User: An isoleucine with glycines as helical neighbours marks this site on the anti-sigma F factor antagonist from Eubacteriales. How does an 87-residue minibinder meet it?

Target: MKIECKKINRTLLVKLYGEIDHHYTEDIRDKIDREFNKQGCNNIILDFEDVGFMDSSGIGMIIGRYKIAQEKGGKACAFGLKDNAKRIFDMSGLNKLIACFQTKEEAINSI

Starting binder: VRFIDLDPDDDDEFWNKVIGIFIKNLYEYLKEKAKEKGLPLSKVKFKFDFDGEYTITVSYDDKKGILKVTRKKGKEIKIKRFKVEEQ

The two are predicted to dock like this:
């Protein structure tokens, strides 16, 4: 499990790698929240292109990041979901809360 | 199936939106769990952690037709109740 953060204007681009499960969600949450506040962002984009697996704890982590963006008057979205992660995202109903795009460019242009 | 929020003014805008989006999925999951165990819907519940901060409990009262979602964070407890109506 690896996480990388990059600032683009007022947007925190968060790239996640590997498997997202209850063993890592606390660390992911803490890193994203720390960088989001430190960088002065109000939007969050989650990059799932290199995520091979996600369980239900990942859904909660994503909703939590939507909450912190909303508290700053910003937006949250995702891109690159595939396979299991896409299935879990859609089956949970999360796609009704957070827009998901196929590419980075689409996600950046949506905010 | 329709869900009527019995506590519309008790929660903030975020939680009202989130629970409203997921309430059908929570209800369907509870029904699947009851079917797997061979129990009435009122005899099952499920509980899960949410974002490392909240414990969510879902249960159903079949006498009143009410789906209950309890959200706990430390000592804080919030309860949302939905009347479940067939359509």
């Amino acid at each position: 499990m690896k996480i990388e953060c990059k600032k683009i204007n007022r947007t925190l681009l968060v790239k996640l790698y590997g498997e997202i499960d209850h063993h890592y969600t606390e660390d992911i949450r803490d890193k994203i929240d720390r960088e989001f506040n430190k960088q002065g962002c109000n939007n969050i984009i989650l990059d799932f292109e290199d995520v091979g697996f996600m369980d239900s704890s990942g859904i909660g982590m994503i909703i939590g990041r939507y909450k912190i963006a909303q508290e700053k008057g910003g937006k949250a979205c995702a891109f690159g979901l595939k396979d299991n992660a896409k299935r879990i995202f859609d089956m949970s109903g999360l796609n009704k809360l957070i827009a998901c795009f196929q590419t980075k460019e689409e996600a950046i242009n949506s905010i | 199936v329709r869900f009527i929020d019995l506590d519309p003014d008790d929660d903030d805008e975020f939680w009202n939106k989130v629970i409203g989006i997921f309430i059908k999925n929570l209800y369907e999951y509870l029904k699947e769990k009851a079917k797997e165990k061979g129990l009435p819907l009122s005899k099952v519940k499920f509980k899960f952690d949410f974002d490392g901060e909240y414990t969510i409990t879902v249960s159903y009262d079949d006498k009143k037709g009410i789906l209950k979602v309890t959200r706990k964070k430390g000592k804080e407890i919030k309860i949302k109740r939905f009347k479940v109506e067939e359509q």

Expert: Every structure and outcome here is a computed prediction, with no laboratory measurement behind it. Target Ile63 meets Phe14, Val18 and Phe22 of the binder's first helix and Phe50 of its second strand. Binder Asp51 forms a salt bridge with target Arg65. Each mutant carries swaps in the template, the best binder so far, and is compared with it.

User: F14Y with E53R would impair predicted recognition of the target. True?

Expert: True, predicted recognition suffers. Binder Phe14 rests on target Ile63, Tyr66 and Lys67, while third-strand Glu53 grazes target Arg29. The mutant cannot be placed reliably, so neither swap can be singled out.

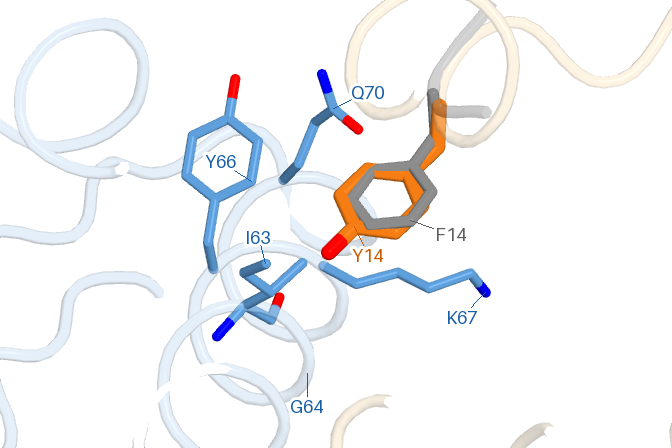
F14Y overlaid on the template's pose, with the old side chain gray, the new orange, and target residues including Ile63, Tyr66 and Lys67 blue. Each close-up shows one of several predicted models, with close polar atoms joined by dashes; the discussion ignores those that don't recur across predictions.

User: After K17E and I21P, is the binder expected to attach better?

Expert: No, less well. Binder Lys17 hydrogen-bonds to target Tyr66, and binder Ile21 lies against target Gly93, Lys96 and Leu97. Proline may disrupt the helix, but the new pose is uncertain.

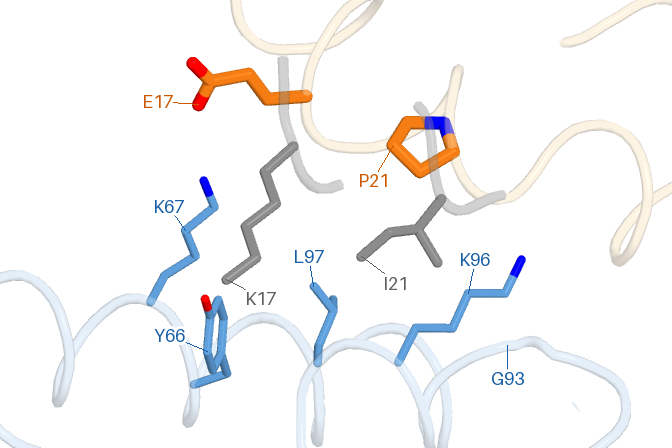
K17E and I21P beside target Tyr66, Lys96 and Leu97.

User: Does N25S strengthen predicted binding?

Expert: No, it stays about the same, and the template stands. The binder's helical Asn25 hydrogen-bonds to the target backbone at Met91 and Ser92. Serine keeps the Met91 bond, which may suffice.

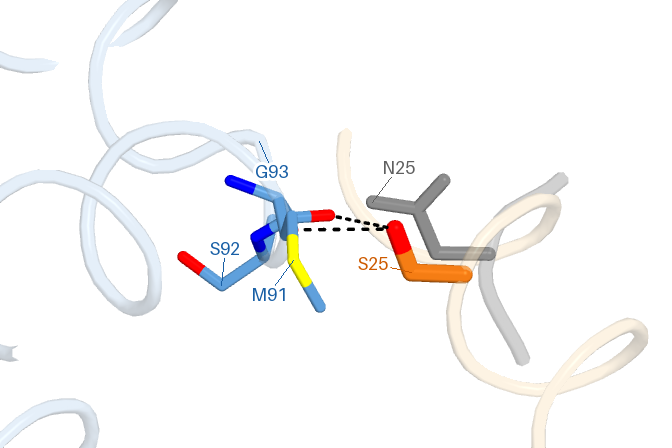
N25S beside target Met91, Ser92 and Gly93.

User: Do F50Q and E53G leave modelled binding unchanged?

Expert: No, it goes down. Binder Phe50 covers target Gly60 and Ile63, whereas binder Glu53 is peripheral. Polar glutamine probably suits that nonpolar patch less, though no dependable pose confirms this.

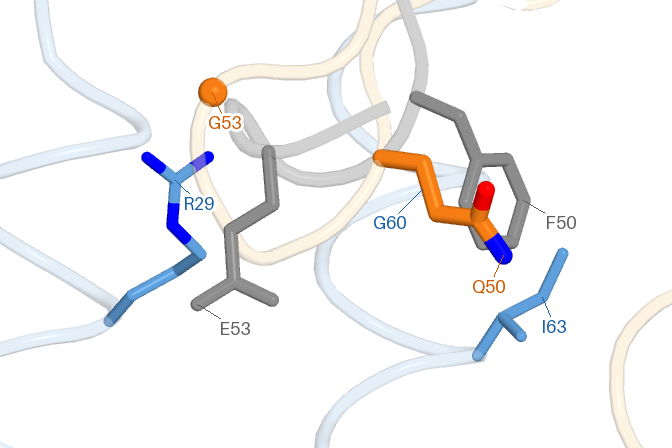
F50Q and E53G near target Arg29, Gly60 and Ile63.

User: Does F22M strengthen the binder's predicted hold?

Expert: Yes, and this mutant becomes the template. Methionine keeps the ring's contacts with target Ile63, Ser92 and Gly93, though not Leu94. Binder Asn25 trades its hydrogen bond to target Ser92 for bonds to Lys96 and the Asp90 backbone. A flexible side chain may let the helix settle better.

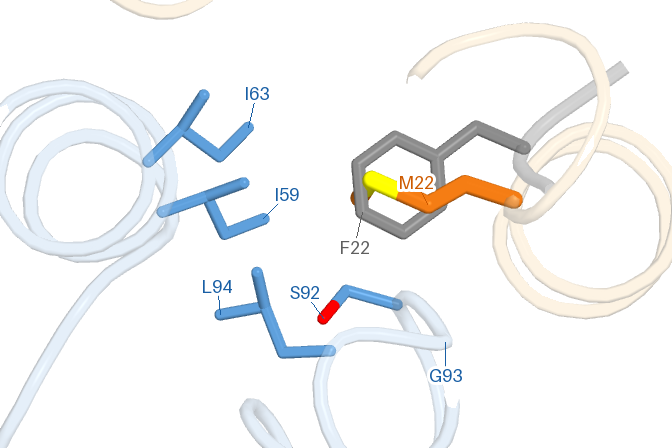
F22M among target Ile63, Ser92, Gly93 and Leu94.

User: I21D, F50Y and D51S would impair computed recognition. True?

Expert: True, severely. In the template, Ile21 touches target Lys96 and Leu97, Phe50 covers target Gly60 and Ile63, and Asp51 pairs with target Arg65. Added polarity or the missing Asp51 charge could be responsible, but no trustworthy pose emerges.

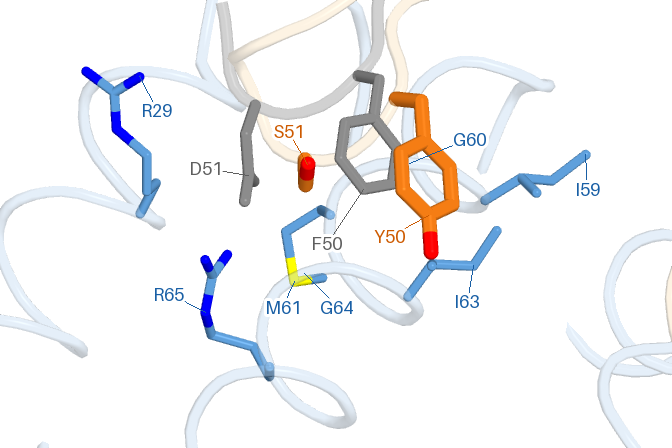
F50Y and D51S overlaid on the template's pose near target Arg29, Gly60, Ile63 and Arg65.

User: Could you say whether D49P improves predicted attachment?

Expert: It does, and the swap is kept. On the binder's second strand, Asp49 only brushes target Ser57 and Gly60, while proline sits against Ser57 and may stiffen the backbone. Binder Asp51 gains a salt bridge to target Lys67 and loses its backbone hydrogen bond to Arg29.

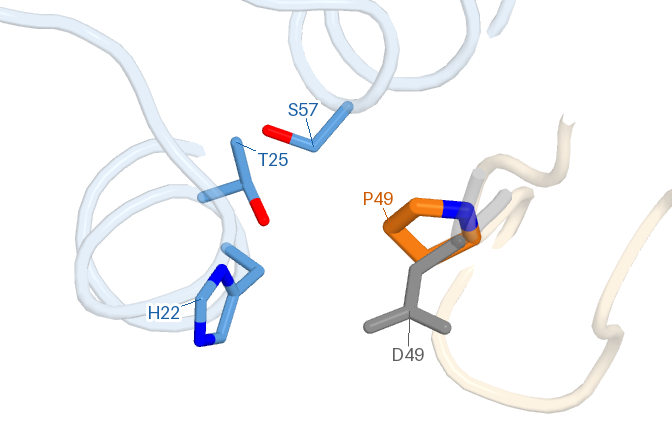
D49P near target His22, Thr25 and Ser57.

User: Do V18L and K47R strengthen modelled binding?

Expert: No, it gets much weaker. Binder Leu18 keeps valine's contact with target Ile63 and adds Leu97, but binder Met22 leaves target Gly93 and Leu94. On the strand, Arg47 loses the backbone hydrogen bond that Lys47 makes to target Ser56. Either crowding or the lost bond could matter.

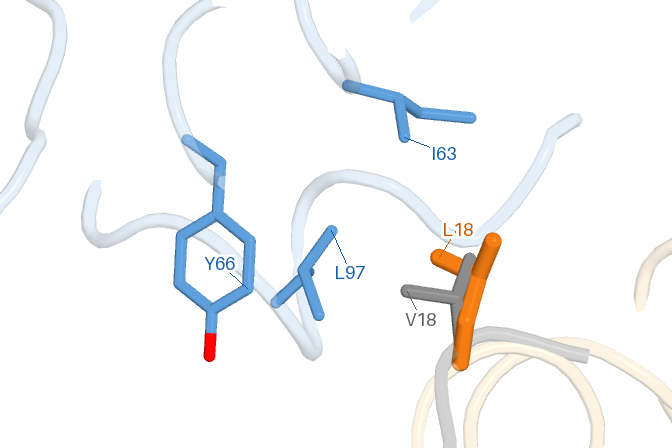
V18L beside target Ile63, Tyr66 and Leu97.

User: Does D51W leave predicted binding unchanged?

Expert: No, it drops sharply. Binder Asp51 pairs with target Lys67, whereas tryptophan merely skims target Gly64. This basic edge of the site seems to prefer a negative charge to bulk.

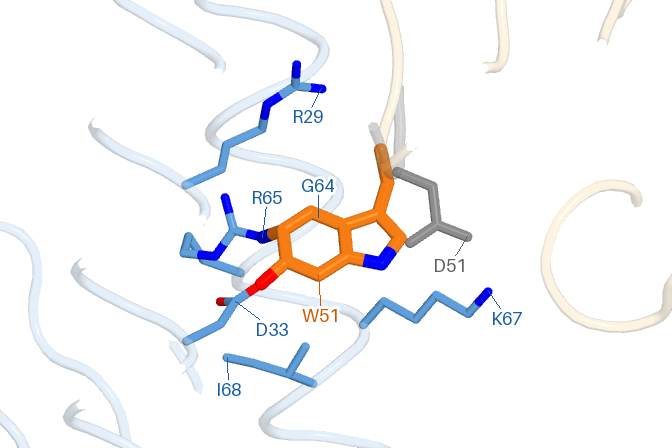
D51W near target Arg29, Gly64, Arg65 and Lys67.

User: Do F3I, L26I and I77V strengthen the expected hold?

Expert: Yes, and all three enter the template. On the binder helix, Ile26 settles against target Ser92, which leucine hardly reaches. Binder Val18 gains contact with target Leu97, and binder Phe46 with target Ile59. Binder strand positions 3 and 77 make no lasting target contact before or after, but credit belongs to the set.

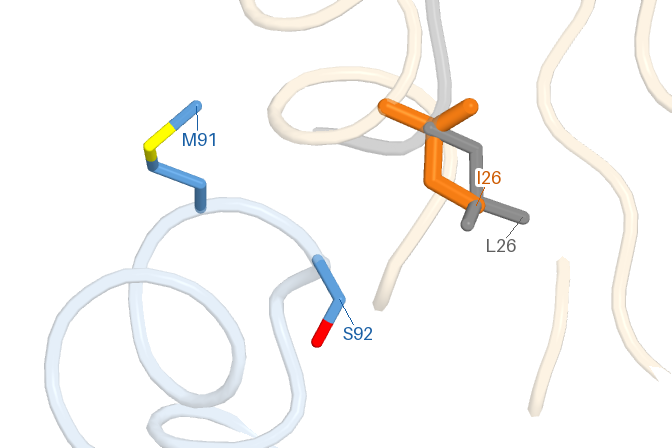
L26I beside target Met91 and Ser92.

User: F48A would impair predicted recognition. True?

Expert: True, greatly. Phe48, on the binder's second strand, spans target Ser56, Ile59, Gly60 and Ile63; alanine scarcely reaches Ser56 and Gly60. Glycine has no side chain, so it probably leaves a hollow that the ring fills.

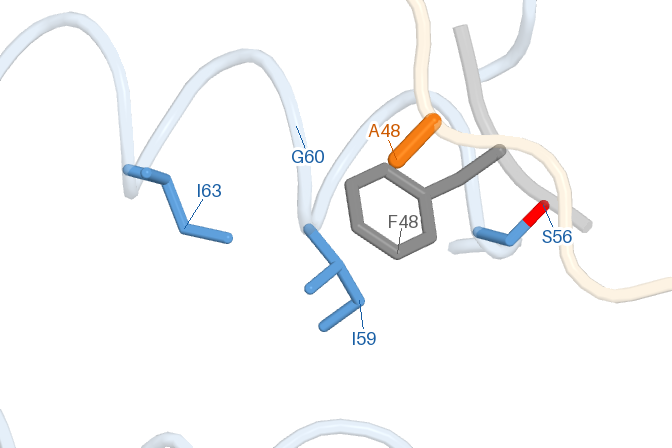
F48A facing target Ser56, Ile59, Gly60 and Ile63.

User: After S59R, is the binder predicted to attach better?

Expert: No, about as before, so the template stays. Neither side chain at this third-strand position steadily touches the target.

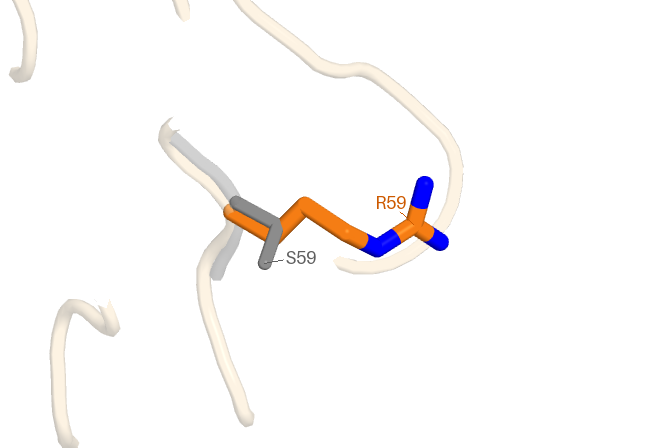
S59R, with no target residue near enough to draw.

User: Do N25L and Y29F strengthen computed binding?

Expert: No, it gets far weaker. Binder Asn25 hydrogen-bonds to target Asp90 and Lys96, and Tyr29, a helical turn along, leans on target Met91. Both swaps remove hydrogen-bonding groups, a plausible cause, though the mutant's placement is unresolved.

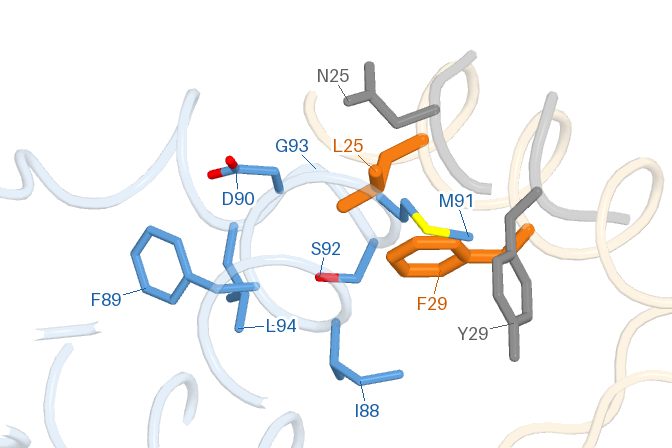
N25L and Y29F overlaid on the template's pose near target Asp90, Met91 and Gly93.

User: Do I3F, M22F and P49D leave expected binding unchanged?

Expert: No, it falls steeply. All three restore starting residues, and no convincing pose results. Binder position 3 lies off the interface, but Met22 against target Ile63 and Pro49 against target Ser57 each help when introduced alone, so losing them probably matters.

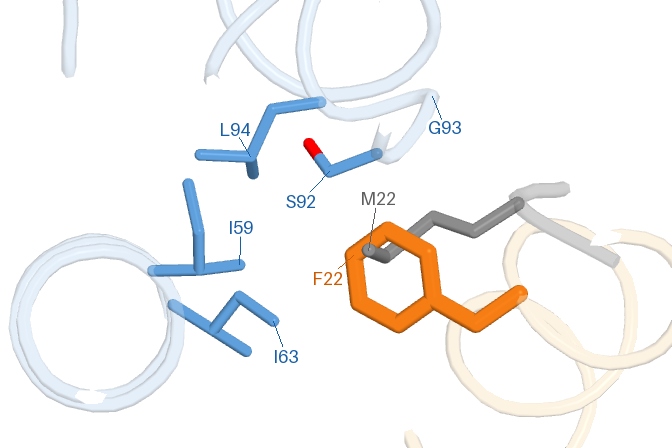
M22F among target Ile63, Ser92 and Leu94.

User: Do I21P, F50E and I56T strengthen the modelled hold?

Expert: No, it weakens greatly. Binder Ile21 meets target Lys96 and Leu97, and binder Phe50 covers target Gly60, Ile63 and Gly64; third-strand Ile56 has no stable target contact. Proline in a helix and charge on a nonpolar patch are both suspect, but the new contacts are unknown.

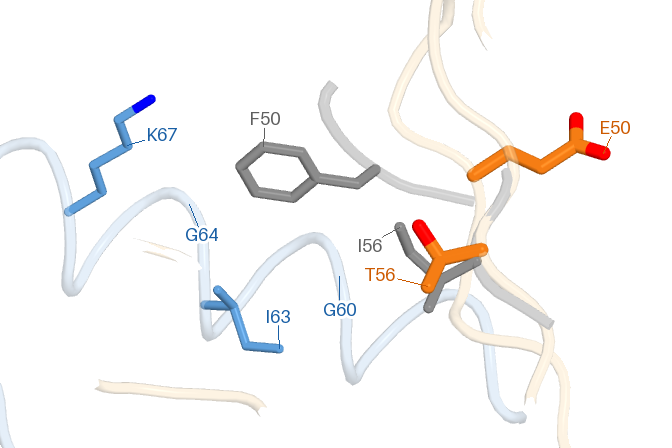
F50E and I56T overlaid on the template's pose near target Gly60, Ile63 and Gly64.

User: F14W with N25Y would impair predicted recognition. True?

Expert: True, by a wide margin. Binder Trp14 gains a hydrogen bond to target Gln70 but loses phenylalanine's contact with Ile63. Binder Tyr25 lies on target Ser92, Gly93 and Lys96 without asparagine's hydrogen bonds. Binder Val18 also leaves target Ile63 and Leu97, suggesting that the larger rings displace the helix.

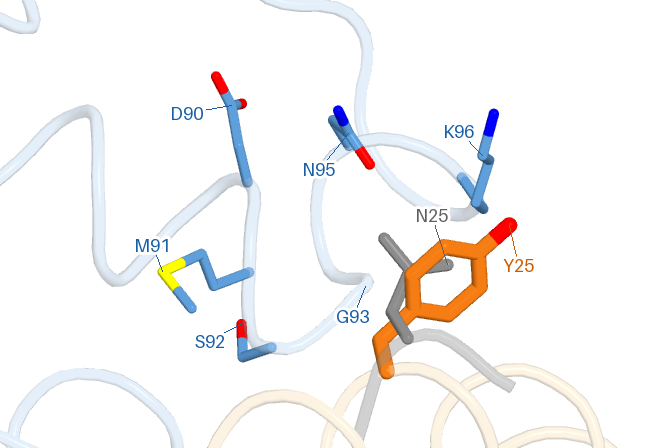
N25Y beside target Asp90, Ser92, Gly93 and Lys96.

User: Could you say whether F48V improves modelled attachment?

Expert: It makes modelled attachment weaker. Valine only grazes target Ser56, Ile59 and Gly60, and misses Ile63, all of which phenylalanine covers. Being hydrophobic is apparently not enough without the reach.

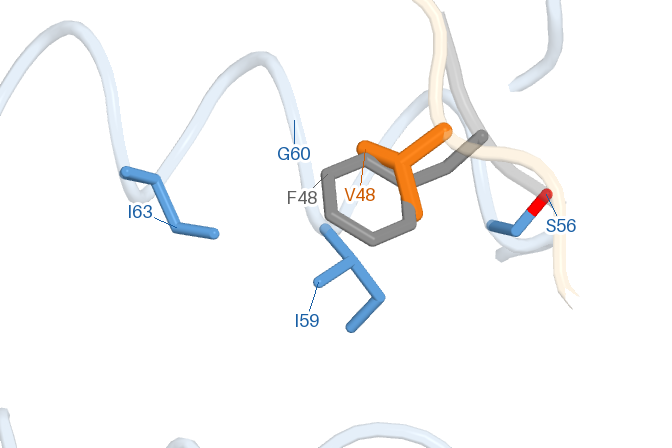
F48V facing target Ser56, Ile59, Gly60 and Ile63.

User: Do I21K and E53G strengthen predicted binding?

Expert: Yes, and both are carried forward. Binder Lys21 touches target Lys96 and Leu97 as isoleucine does, presumably through its hydrocarbon stem, while binder position 53 stays off the interface. Binder Asp51 gains a salt bridge to target Arg29 but nears the like-charged Asp33, and binder Asn25 loses its bond to target Lys96. These mixed changes do not clearly explain the gain.

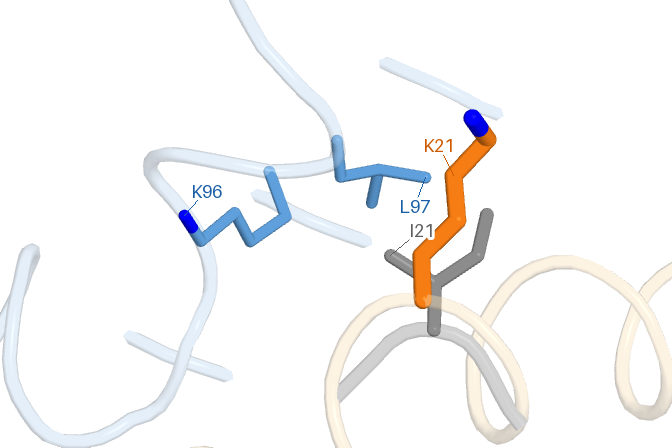
I21K beside target Lys96 and Leu97.

User: Do M22F and F50Y leave computed binding unchanged?

Expert: No, it goes far down. Binder Met22 nestles among target Ile63, Ser92, Gly93 and Leu94, and binder Phe50 lies over target Gly60, Ile63 and Gly64. A rigid ring or an added hydroxyl may fit poorly, though the mutant has no reliable pose to show it.

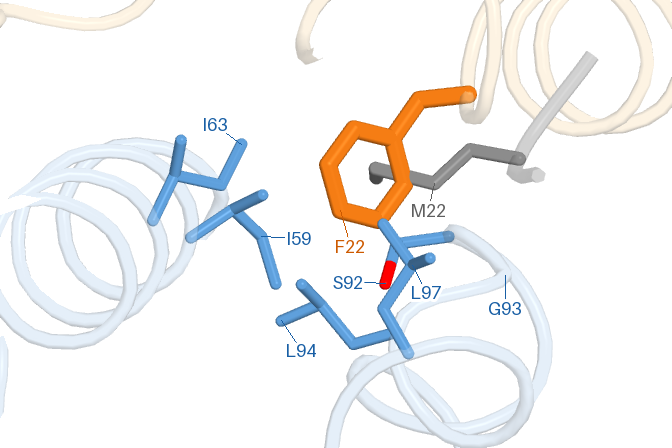
M22F among target Ile63, Ser92, Gly93 and Leu94.

User: Which design comes out best overall?

Expert: The one carrying F3I, I21K, F22M, L26I, D49P, E53G and I77V. It is predicted to bind far better than the start, with a confidently modelled interface.

Final binder: VRIIDLDPDDDDEFWNKVIGKMIKNIYEYLKEKAKEKGLPLSKVKFKFPFDGGYTITVSYDDKKGILKVTRKKGKEVKIKRFKVEEQ

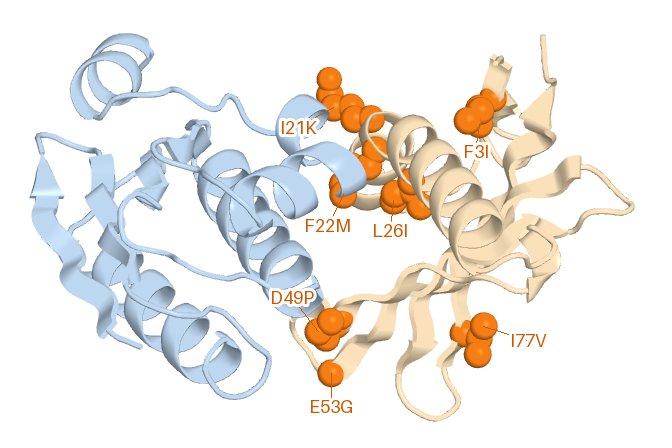
The final complex, with the target pale blue, the binder pale orange and side chains that differ from the start as orange spheres.

User: What does this target want from a binder?

Expert: The predictions favor nonpolar cover around target Ile63 and its neighbouring glycines: Phe48 and Phe50 from the binder's strand, and Phe14, Val18 and flexible Met22 from its helix. Around that core they favor binder Pro49 against target Ser57, an acidic residue at binder position 51 near the target's basic side chains, and a small hydrogen-bonding residue at binder position 25. Lysine is accommodated at binder position 21.

Single swaps argue against shrinking binder Phe48 or replacing Asp51 with a bulky neutral ring. Combined swaps, with less certain blame, argue against proline in the helix, polar groups at position 50, and larger side chains at positions 14, 18 and 25.